# Tuning a minibinder against an archaeal core-binding domain

The target is a core-binding (CB) domain-containing protein from Thaumarchaeota archaeon RBG_16_49_8, possibly just one domain of it. The site is a largely helical surface with adjoining loops, mixing polar and hydrophobic side chains.

Target sequence: MEKSVSDFESVQKWKEHLAPRVSHMAVENYLWALGVFCNWAKKNPDELILEMVKSASSEDFKTSSSSRIMAYQLQDRSTTKRSKALIVKALASFYENNRVTIGD

Starting binder, 77 residues: SNLTMEERTYYLNSADNIYDEFEEAEKTGKLSEEVVDRALEVLVKVGGISKSEYEYLKANPEALIKYFFEFAKDVFQ

In silico complex, binder last:
Amino acid sequence: MEKSVSDFESVQKWKEHLAPRVSHMAVENYLWALGVFCNWAKKNPDELILEMVKSASSEDFKTSSSSRIMAYQLQDRSTTKRSKALIVKALASFYENNRVTIGD
Amino acid sequence: SNLTMEERTYYLNSADNIYDEFEEAEKTGKLSEEVVDRALEVLVKVGGISKSEYEYLKANPEALIKYFFEFAKDVFQ
Repeated sequence: MEKSVSDFESVQKWKEHLAPRVSHMAVENYLWALGVFCNWAKKNPDELILEMVKSASSEDFKTSSSSRIMAYQLQDRSTTKRSKALIVKALASFYENNRVTIGD
Repeated sequence: SNLTMEERTYYLNSADNIYDEFEEAEKTGKLSEEVVDRALEVLVKVGGISKSEYEYLKANPEALIKYFFEFAKDVFQ
């Protein structure tokens, strides 16, 4: 609620990865995208990572992450198709940067 | 950068709609002043353009359309 996604170490590491690869504006929009997803999921970035770590013990991480993201795509009515595409891309990037894998 | 999550969502959804309007404008050769003003507002709020960039793009619709397409690529990739 009062803690932004930027306050999390996992997100700070992700920002460091993004900074040389995309513009400052793109970084801002990736952070926004993570925030939208976290708000929809009612989980902070650490909880998202933990959820995927737990899922990897019972089924392929790729399947679990893709299913979570697909549920978001189908259920969120507050963003446009392009905004959803950005959010999906940002979440895939976030998970990969924290050494979790999202399938093709 | 000082936008709430709700405000940024509003402007990014607006950007998506404006993108489609600019694609149509390139086909028809027609571009309303209202769409121009909405595009500039998005570029100010999300794109971070300066006041001088704002004035230049407002005066030069062809440049605005090209700038907006580059902005959209950077945002939505």

The binder's first helix runs past the target's Trp32 toward Thr80 and Arg82, while its fourth lies near the target's Met25. Every structure and outcome here is computed, not measured.

Each step applies a pair of mutations to the baseline, the best design so far, and they carry forward only if predicted binding improves. Mutations are always in the binder.

## Step 1: Asp16Ala and Val46Thr

Q: Quick check on Asp16Ala with Val46Thr: predicted gain, loss, or wash?

A: A large loss, with no reliable model of the complex. Asp16 hydrogen-bonds to the target's Thr80 and forms a salt bridge with its Arg82, which alanine's side chain cannot do. Val46 only grazes the target's Met25, making Asp16Ala the likelier culprit.

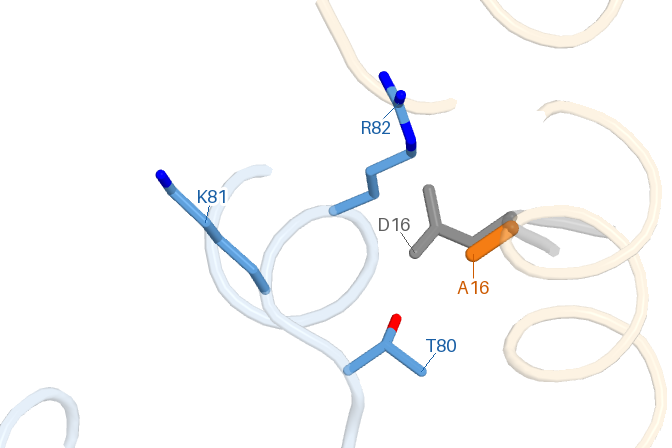
Asp16Ala, with the old side chain in gray, the new in orange, and target Thr80, Lys81 and Arg82 in blue. Only one of the repeated predictions is pictured each time, with dashes for its possible hydrogen bonds; a bond that most other predictions lack is treated as absent in the text.

## Step 2: Thr9Val and Phe76Asn

Q: Which way does predicted binding move with Thr9Val and Phe76Asn?

A: Sharply down, leaving no dependable pose. Valine lacks the hydroxyl with which Thr9 can hydrogen-bond to the target's Trp32. Small, polar asparagine replaces a ring resting against target Arg82, Ser83 and Leu86. Either loss could matter.

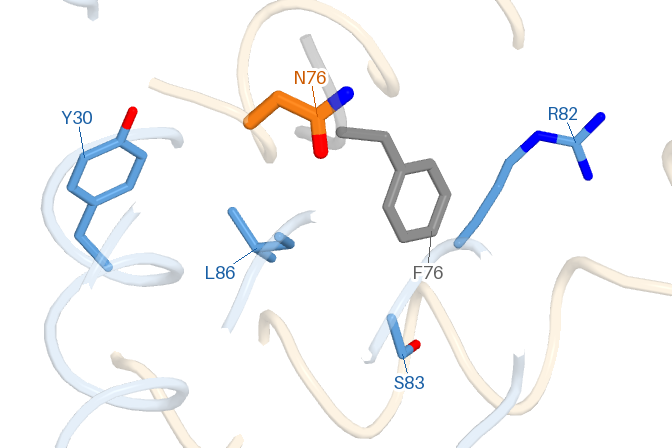
Phe76Asn, overlaid on the earlier pose, with target Tyr30, Arg82, Ser83 and Leu86.

## Step 3: Thr9Ala and Val75Gln

Q: Do Thr9Ala and Val75Gln weaken predicted binding?

A: Yes, greatly, and the binder cannot be placed with confidence. Position 9 again gives up its hydroxyl, while polar glutamine replaces a valine lying against the target's Met25. The repeat hints that Thr9's bond to target Trp32 matters.

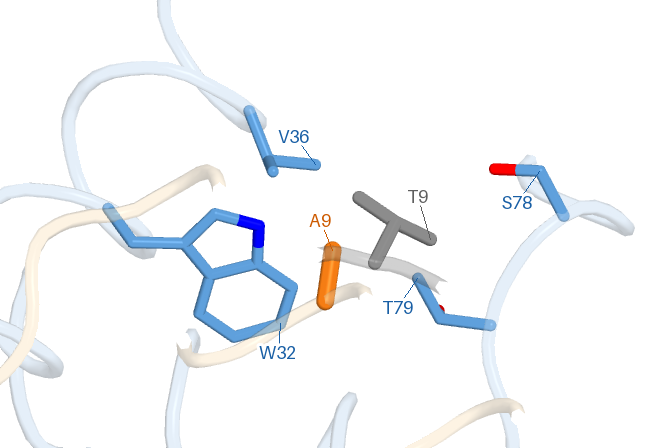
Thr9Ala, overlaid on the earlier pose, with target Trp32, Val36, Ser78 and Thr79.

## Step 4: Asp20Leu and Gln77Asn

Q: Might the Asp20Leu, Gln77Asn variant be expected to bind more poorly?

A: No, it should bind far better, and it becomes the baseline. Leu20 surrenders a salt bridge and only brushes the target's Arg82, while Asn77 keeps a main-chain hydrogen bond to target Lys89. Elsewhere, Arg8 gains a salt bridge to target Glu28, Met5's backbone bonds to Trp32, and Leu12 meets Asn29, though Phe76 leaves Ser83. The benefit may come from this resettling.

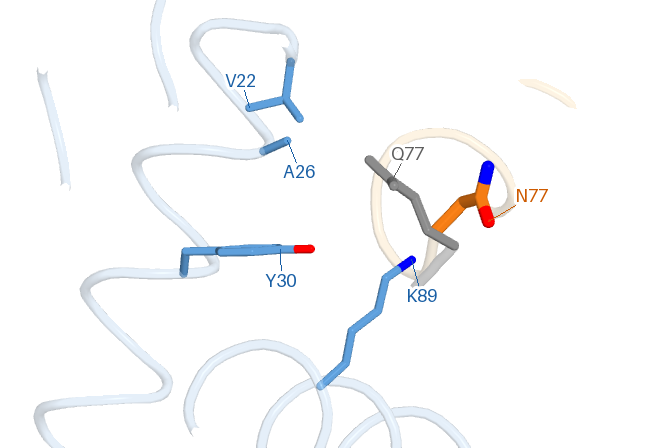
Gln77Asn with target Val22, Ala26, Tyr30 and Lys89.

## Step 5: Met5Gln and Arg8Ile

Q: Are Met5Gln and Arg8Ile a predicted gain, loss, or wash?

A: A heavy loss, without a trustworthy pose. Met5 lies across the target's Gly35, Val36 and Asn39, and glutamine is similarly long but polar. Isoleucine cannot reproduce Arg8's bonds to target Glu28 and Asn29, which may be the costlier change.

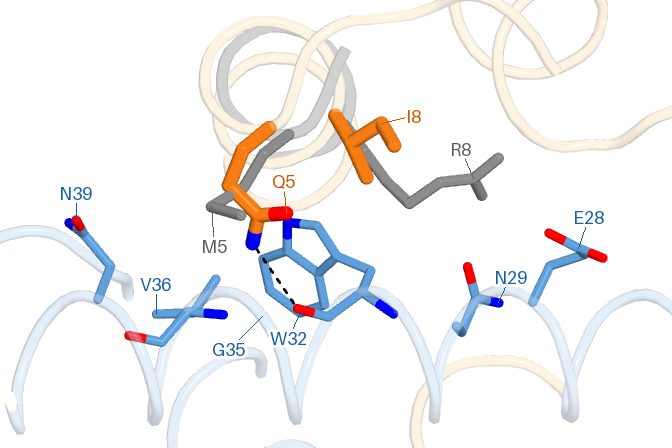
Met5Gln and Arg8Ile with target Glu28, Asn29, Trp32, Gly35, Val36 and Asn39.

## Step 6: Arg8Gln and Leu20Val

Q: In which direction do Arg8Gln and Leu20Val shift computed binding?

A: Neither, so the baseline stays. Gln8 loses the salt bridge to the target's Glu28 but still hydrogen-bonds to Asn29 and leans on Trp32. Val20, like leucine, hardly reaches target Arg82. Position 8 seems to need hydrogen bonding more than charge.

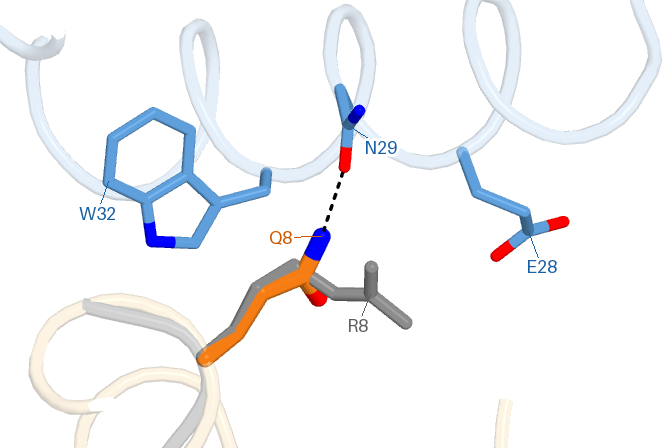
Arg8Gln with target Glu28, Asn29 and Trp32.

## Step 7: Asp16Glu and Asp74Leu

Q: Is binding predicted to weaken with Asp16Glu and Asp74Leu?

A: Yes, severely. Glu16 keeps the charge yet loses the salt bridge to target Arg82 and the bond to Lys81's backbone, suggesting it is too long. Leu74 drops a hydrogen bond to target Ser23 and only skims Met25. Leu12 also loses contact with target Asn29 and its bond to Ser83.

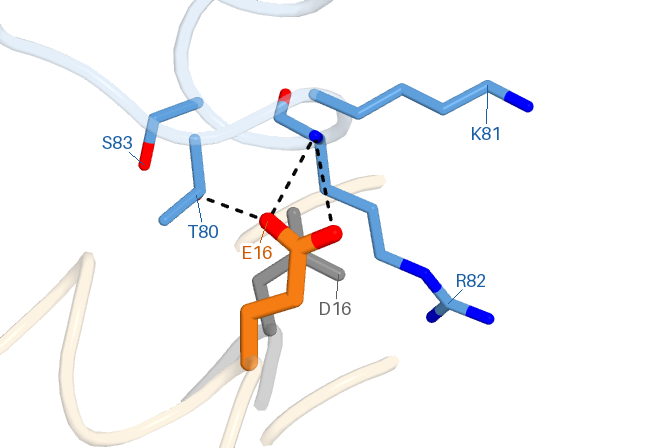
Asp16Glu with target Thr80, Lys81, Arg82 and Ser83.

## Step 8: Met5Asp and Leu12Tyr

Q: Should we expect poorer binding from Met5Asp with Leu12Tyr?

A: Yes, much poorer. Short, charged Asp5 sits against the target's Trp32, abandoning Gly35, Val36 and Asn39. Tyr12 gains a hydrogen bond to target Asn29, but Arg8 loses its own, Thr9 stops packing against Trp32, and Phe71 leaves Met25. The larger ring may crowd its neighbours.

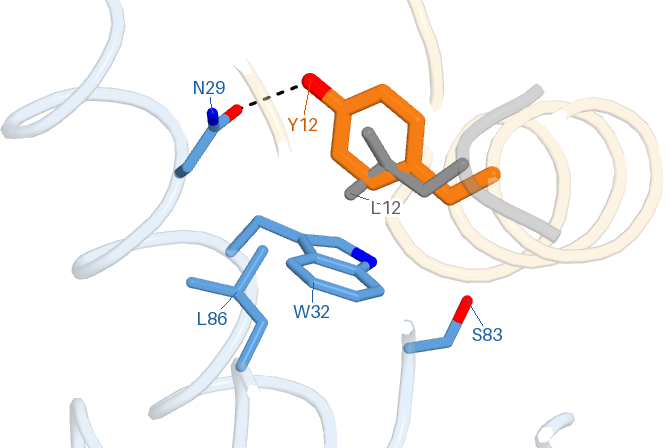
Leu12Tyr with target Asn29, Trp32, Ser83 and Leu86.

## Step 9: Met5Thr and Tyr19Asn

Q: Gain, loss, or wash in the prediction for Met5Thr with Tyr19Asn?

A: A large loss, and no convincing complex emerges. Threonine is probably too short to cover Met5's patch around target Val36, and asparagine removes the ring that Tyr19 lays against target Arg82.

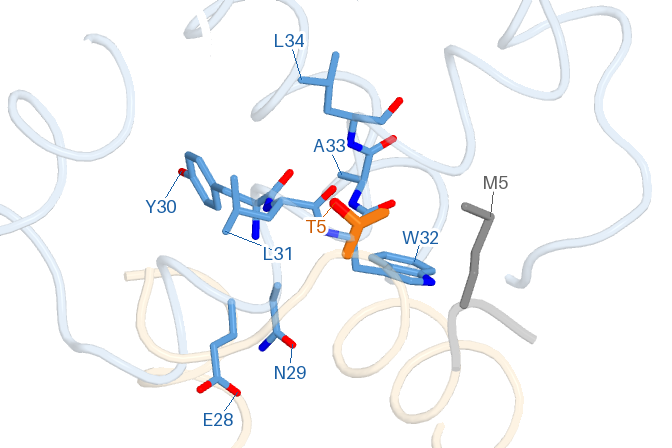
Met5Thr, overlaid on the earlier pose, with target residues Glu28 through Leu34.

## Step 10: Asp16Glu and Asn17Arg

Q: Where do Asp16Glu and Asn17Arg send predicted binding?

A: Far downward, with the pose unresolved. Asn17 only grazes the target's Thr80, but arginine brings positive charge toward target Lys81 and Arg82. Glu16 features in another steep drop, strengthening the suspicion that this spot needs aspartate's shorter reach.

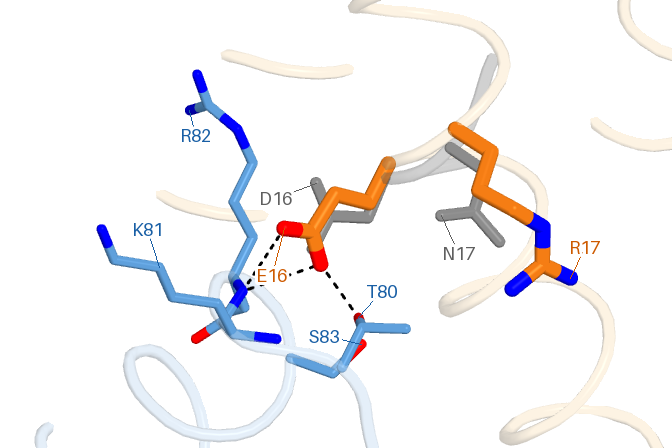
Asp16Glu and Asn17Arg with target Thr80, Lys81, Arg82 and Ser83.

## Step 11: Leu20Ile and Val46Met

Q: Do Leu20Ile and Val46Met weaken modelled binding?

A: No, they strengthen it, and both join the baseline. Before and after, position 20 just brushes the target's Arg82, and position 46, in the second helix, its Met25 and Asn29. The contacts do not explain the gain.

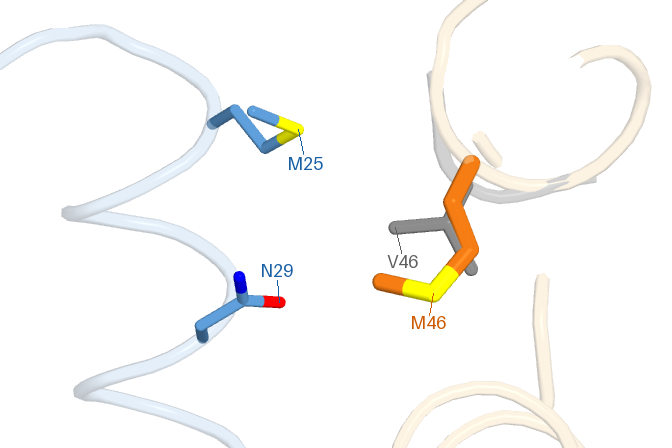
Val46Met with target Met25 and Asn29.

## Step 12: Val75Ser and Asn77Gln

Q: Might Val75Ser with Asn77Gln be expected to bind more poorly?

A: No, it should bind better, and both carry forward. Ser75 trades packing against the target's Met25 for a bond from its own backbone to Asn29. Asn77 has only slight contact in the preceding baseline, whereas the restored Gln77 nestles against target Val22 and Ala26, its backbone bonding to Tyr30 and Lys89. Phe76 regains target Ser83. Together, the mutations appear to seat the binder's tail more snugly.

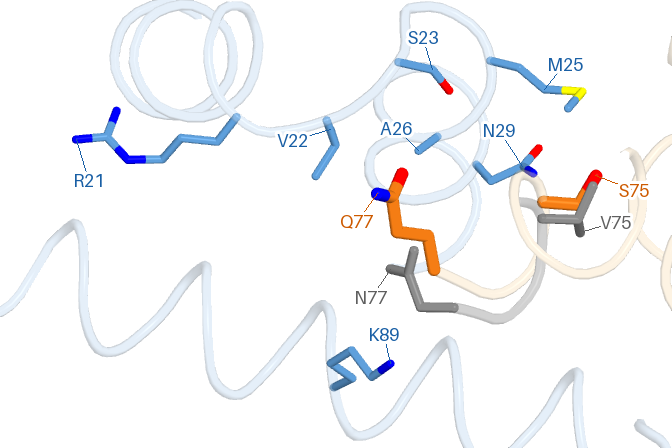
Asn77Gln and Val75Ser with target Val22, Met25, Ala26, Asn29 and Lys89.

## Step 13: Thr9Trp and Asp74Ile

Q: Quick check on Thr9Trp with Asp74Ile: computed gain, loss, or wash?

A: A large loss. Trp9 reaches the target's Val36 and bonds to Thr79, but forfeits the hydrogen bond to Trp32. Ile74 keeps target Met25 but loses Ser23. Bonds from the Ser1 and Leu12 backbones to target Glu28 and Ser83 also vanish. Added bulk seems a poor substitute for well-placed polar groups.

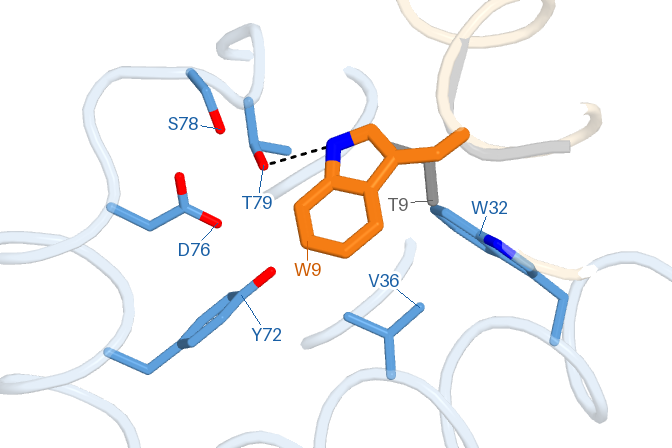
Thr9Trp with target Trp32, Val36, Ser78 and Thr79.

## Step 14: Met5Gln and Met46Phe

Q: Which way does predicted binding go with Met5Gln and Met46Phe?

A: It holds about level, so neither is kept. Gln5 stays against the target's Val36 and hydrogen-bonds to Asn39 and Gly35's backbone. Phe46 settles onto target Met25 as Asp74 leaves it, and Ser1 loses its bond to target Glu28. Glutamine's apparent tolerance here points toward Arg8Ile in step 5, although the baselines differ.

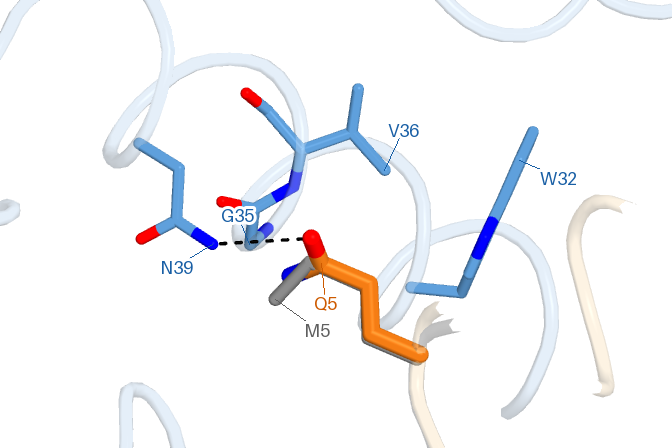
Met5Gln with target Trp32, Gly35, Val36 and Asn39.

## Step 15: Arg8Ile and Leu12Ala

Q: Do Arg8Ile and Leu12Ala weaken binding in the prediction?

A: Yes, drastically, and no credible pose remains. Both original residues press against the target's Trp32. Isoleucine cannot supply Arg8's hydrogen bond to target Asn29, and alanine probably leaves a gap where Leu12 covers Asn29 and Trp32.

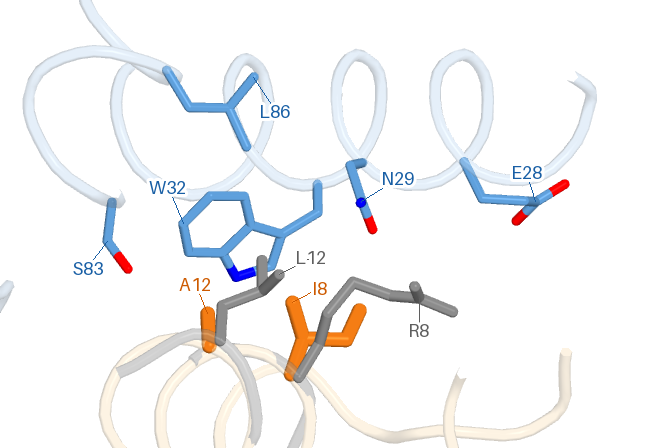
Arg8Ile and Leu12Ala, overlaid on the earlier pose, with target Glu28, Asn29, Trp32, Ser83 and Leu86.

## Step 16: Leu12Ile and Asn13Leu

Q: Is poorer binding expected with Leu12Ile and Asn13Leu?

A: Yes, far poorer. Asn13 hydrogen-bonds to the target's Ser78, Thr80 and Ser83. Leucine still touches the loop there but has no amide, so those bonds disappear. Ile12 retains only target Trp32, losing Asn29 and Ser83. Ser1, Met5 and Asp16 also shed bonds, suggesting the whole helix loosens.

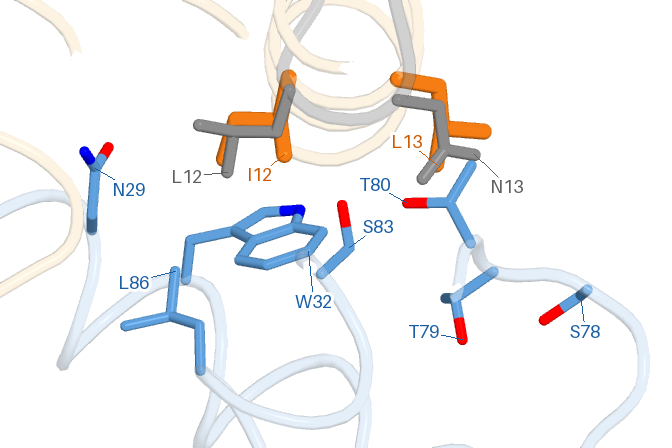
Asn13Leu and Leu12Ile with target Asn29, Trp32, Ser78, Thr79, Thr80 and Ser83.

## Step 17: Ile20Val and Ser75Glu

Q: Are Ile20Val and Ser75Glu a modelled gain, loss, or wash?

A: A loss. Val20 remains at the fringe of target Arg82. Glu75 adds contact with target Met25 and a side-chain bond to Asn29, but Phe71 and Leu12 lose their respective contacts with those residues, and Ser1 lets go of target Glu28. Glutamate may gain its place at their expense.

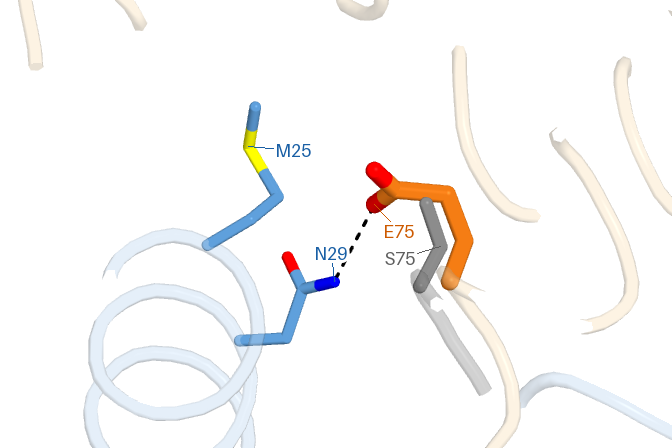
Ser75Glu with target Met25 and Asn29.

## Step 18: Met5Val and Asn13Thr

Q: In which direction do Met5Val and Asn13Thr move computed binding?

A: Steeply down. Val5 touches the target's Trp32 but no longer Gly35, Val36 or Asn39. Thr13 merely rests against target Thr80, with none of asparagine's hydrogen bonds. Leu12 loses its bond to target Ser83, and Asp16 its bonds to Thr80 and Lys81. Both replacements look too short.

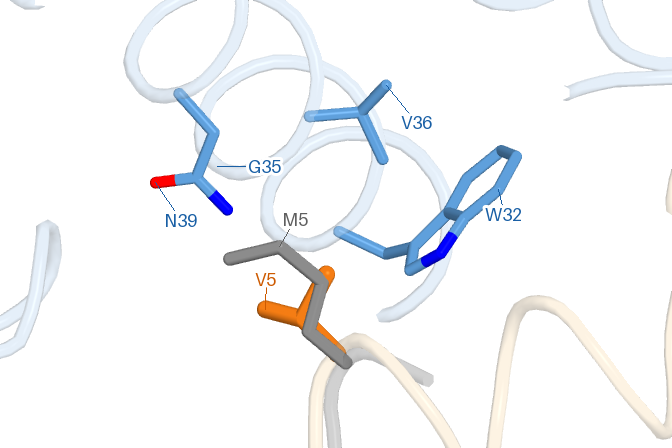
Met5Val with target Trp32, Gly35, Val36 and Asn39.

## The final design

The best design is the one from step 12, carrying Asp20Ile, Val46Met and Val75Ser, with Gln77 restored. Its interface is confidently modelled, and it is predicted to bind far better than the starting binder.

Final sequence: SNLTMEERTYYLNSADNIYIEFEEAEKTGKLSEEVVDRALEVLVKMGGISKSEYEYLKANPEALIKYFFEFAKDSFQ

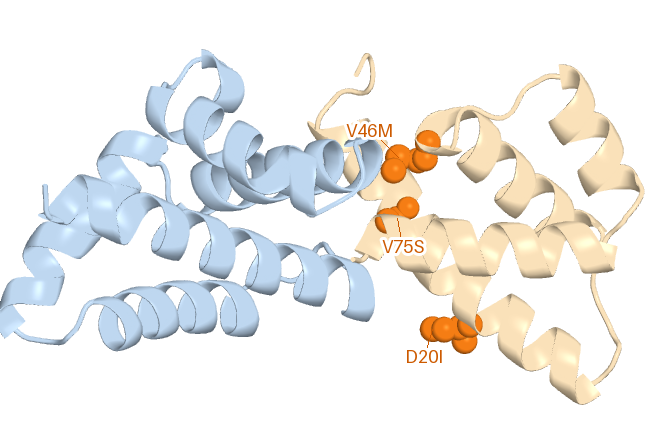
The final complex, with the target in pale blue, the binder in pale orange, and side chains that differ from the start as orange spheres.

## What this target wants

Because mutations come in pairs, preferences at single positions are inferences.

The predictions favor preserving the binder's first helix. Around the target's Trp32, that means a long, unbranched, neutral residue at position 5 (methionine or perhaps glutamine), a long hydrogen-bond donor at 8 (arginine or glutamine), threonine at 9 and leucine at 12. Toward target Thr80 and Arg82, they favor Asn13's amide, Asp16's short acidic side chain and Tyr19's ring.

At the binder's far end, they favor Asp74 bonding to target Ser23, a small serine at 75, aromatic Phe76 against target Arg82 and Leu86, and Gln77 beside target Val22 and Ala26. The predicted gains all come from mutating this tail or the interface's rim, where Ile20 and Met46 do well despite little direct contact.

The predictions argue against shortening position 5, reshaping Leu12, lengthening Asp16, or putting hydrophobic residues in place of the hydrogen-bonding ones at 8, 9, 13 and 74. A new contact seems to be worth little here if established ones are lost along the way.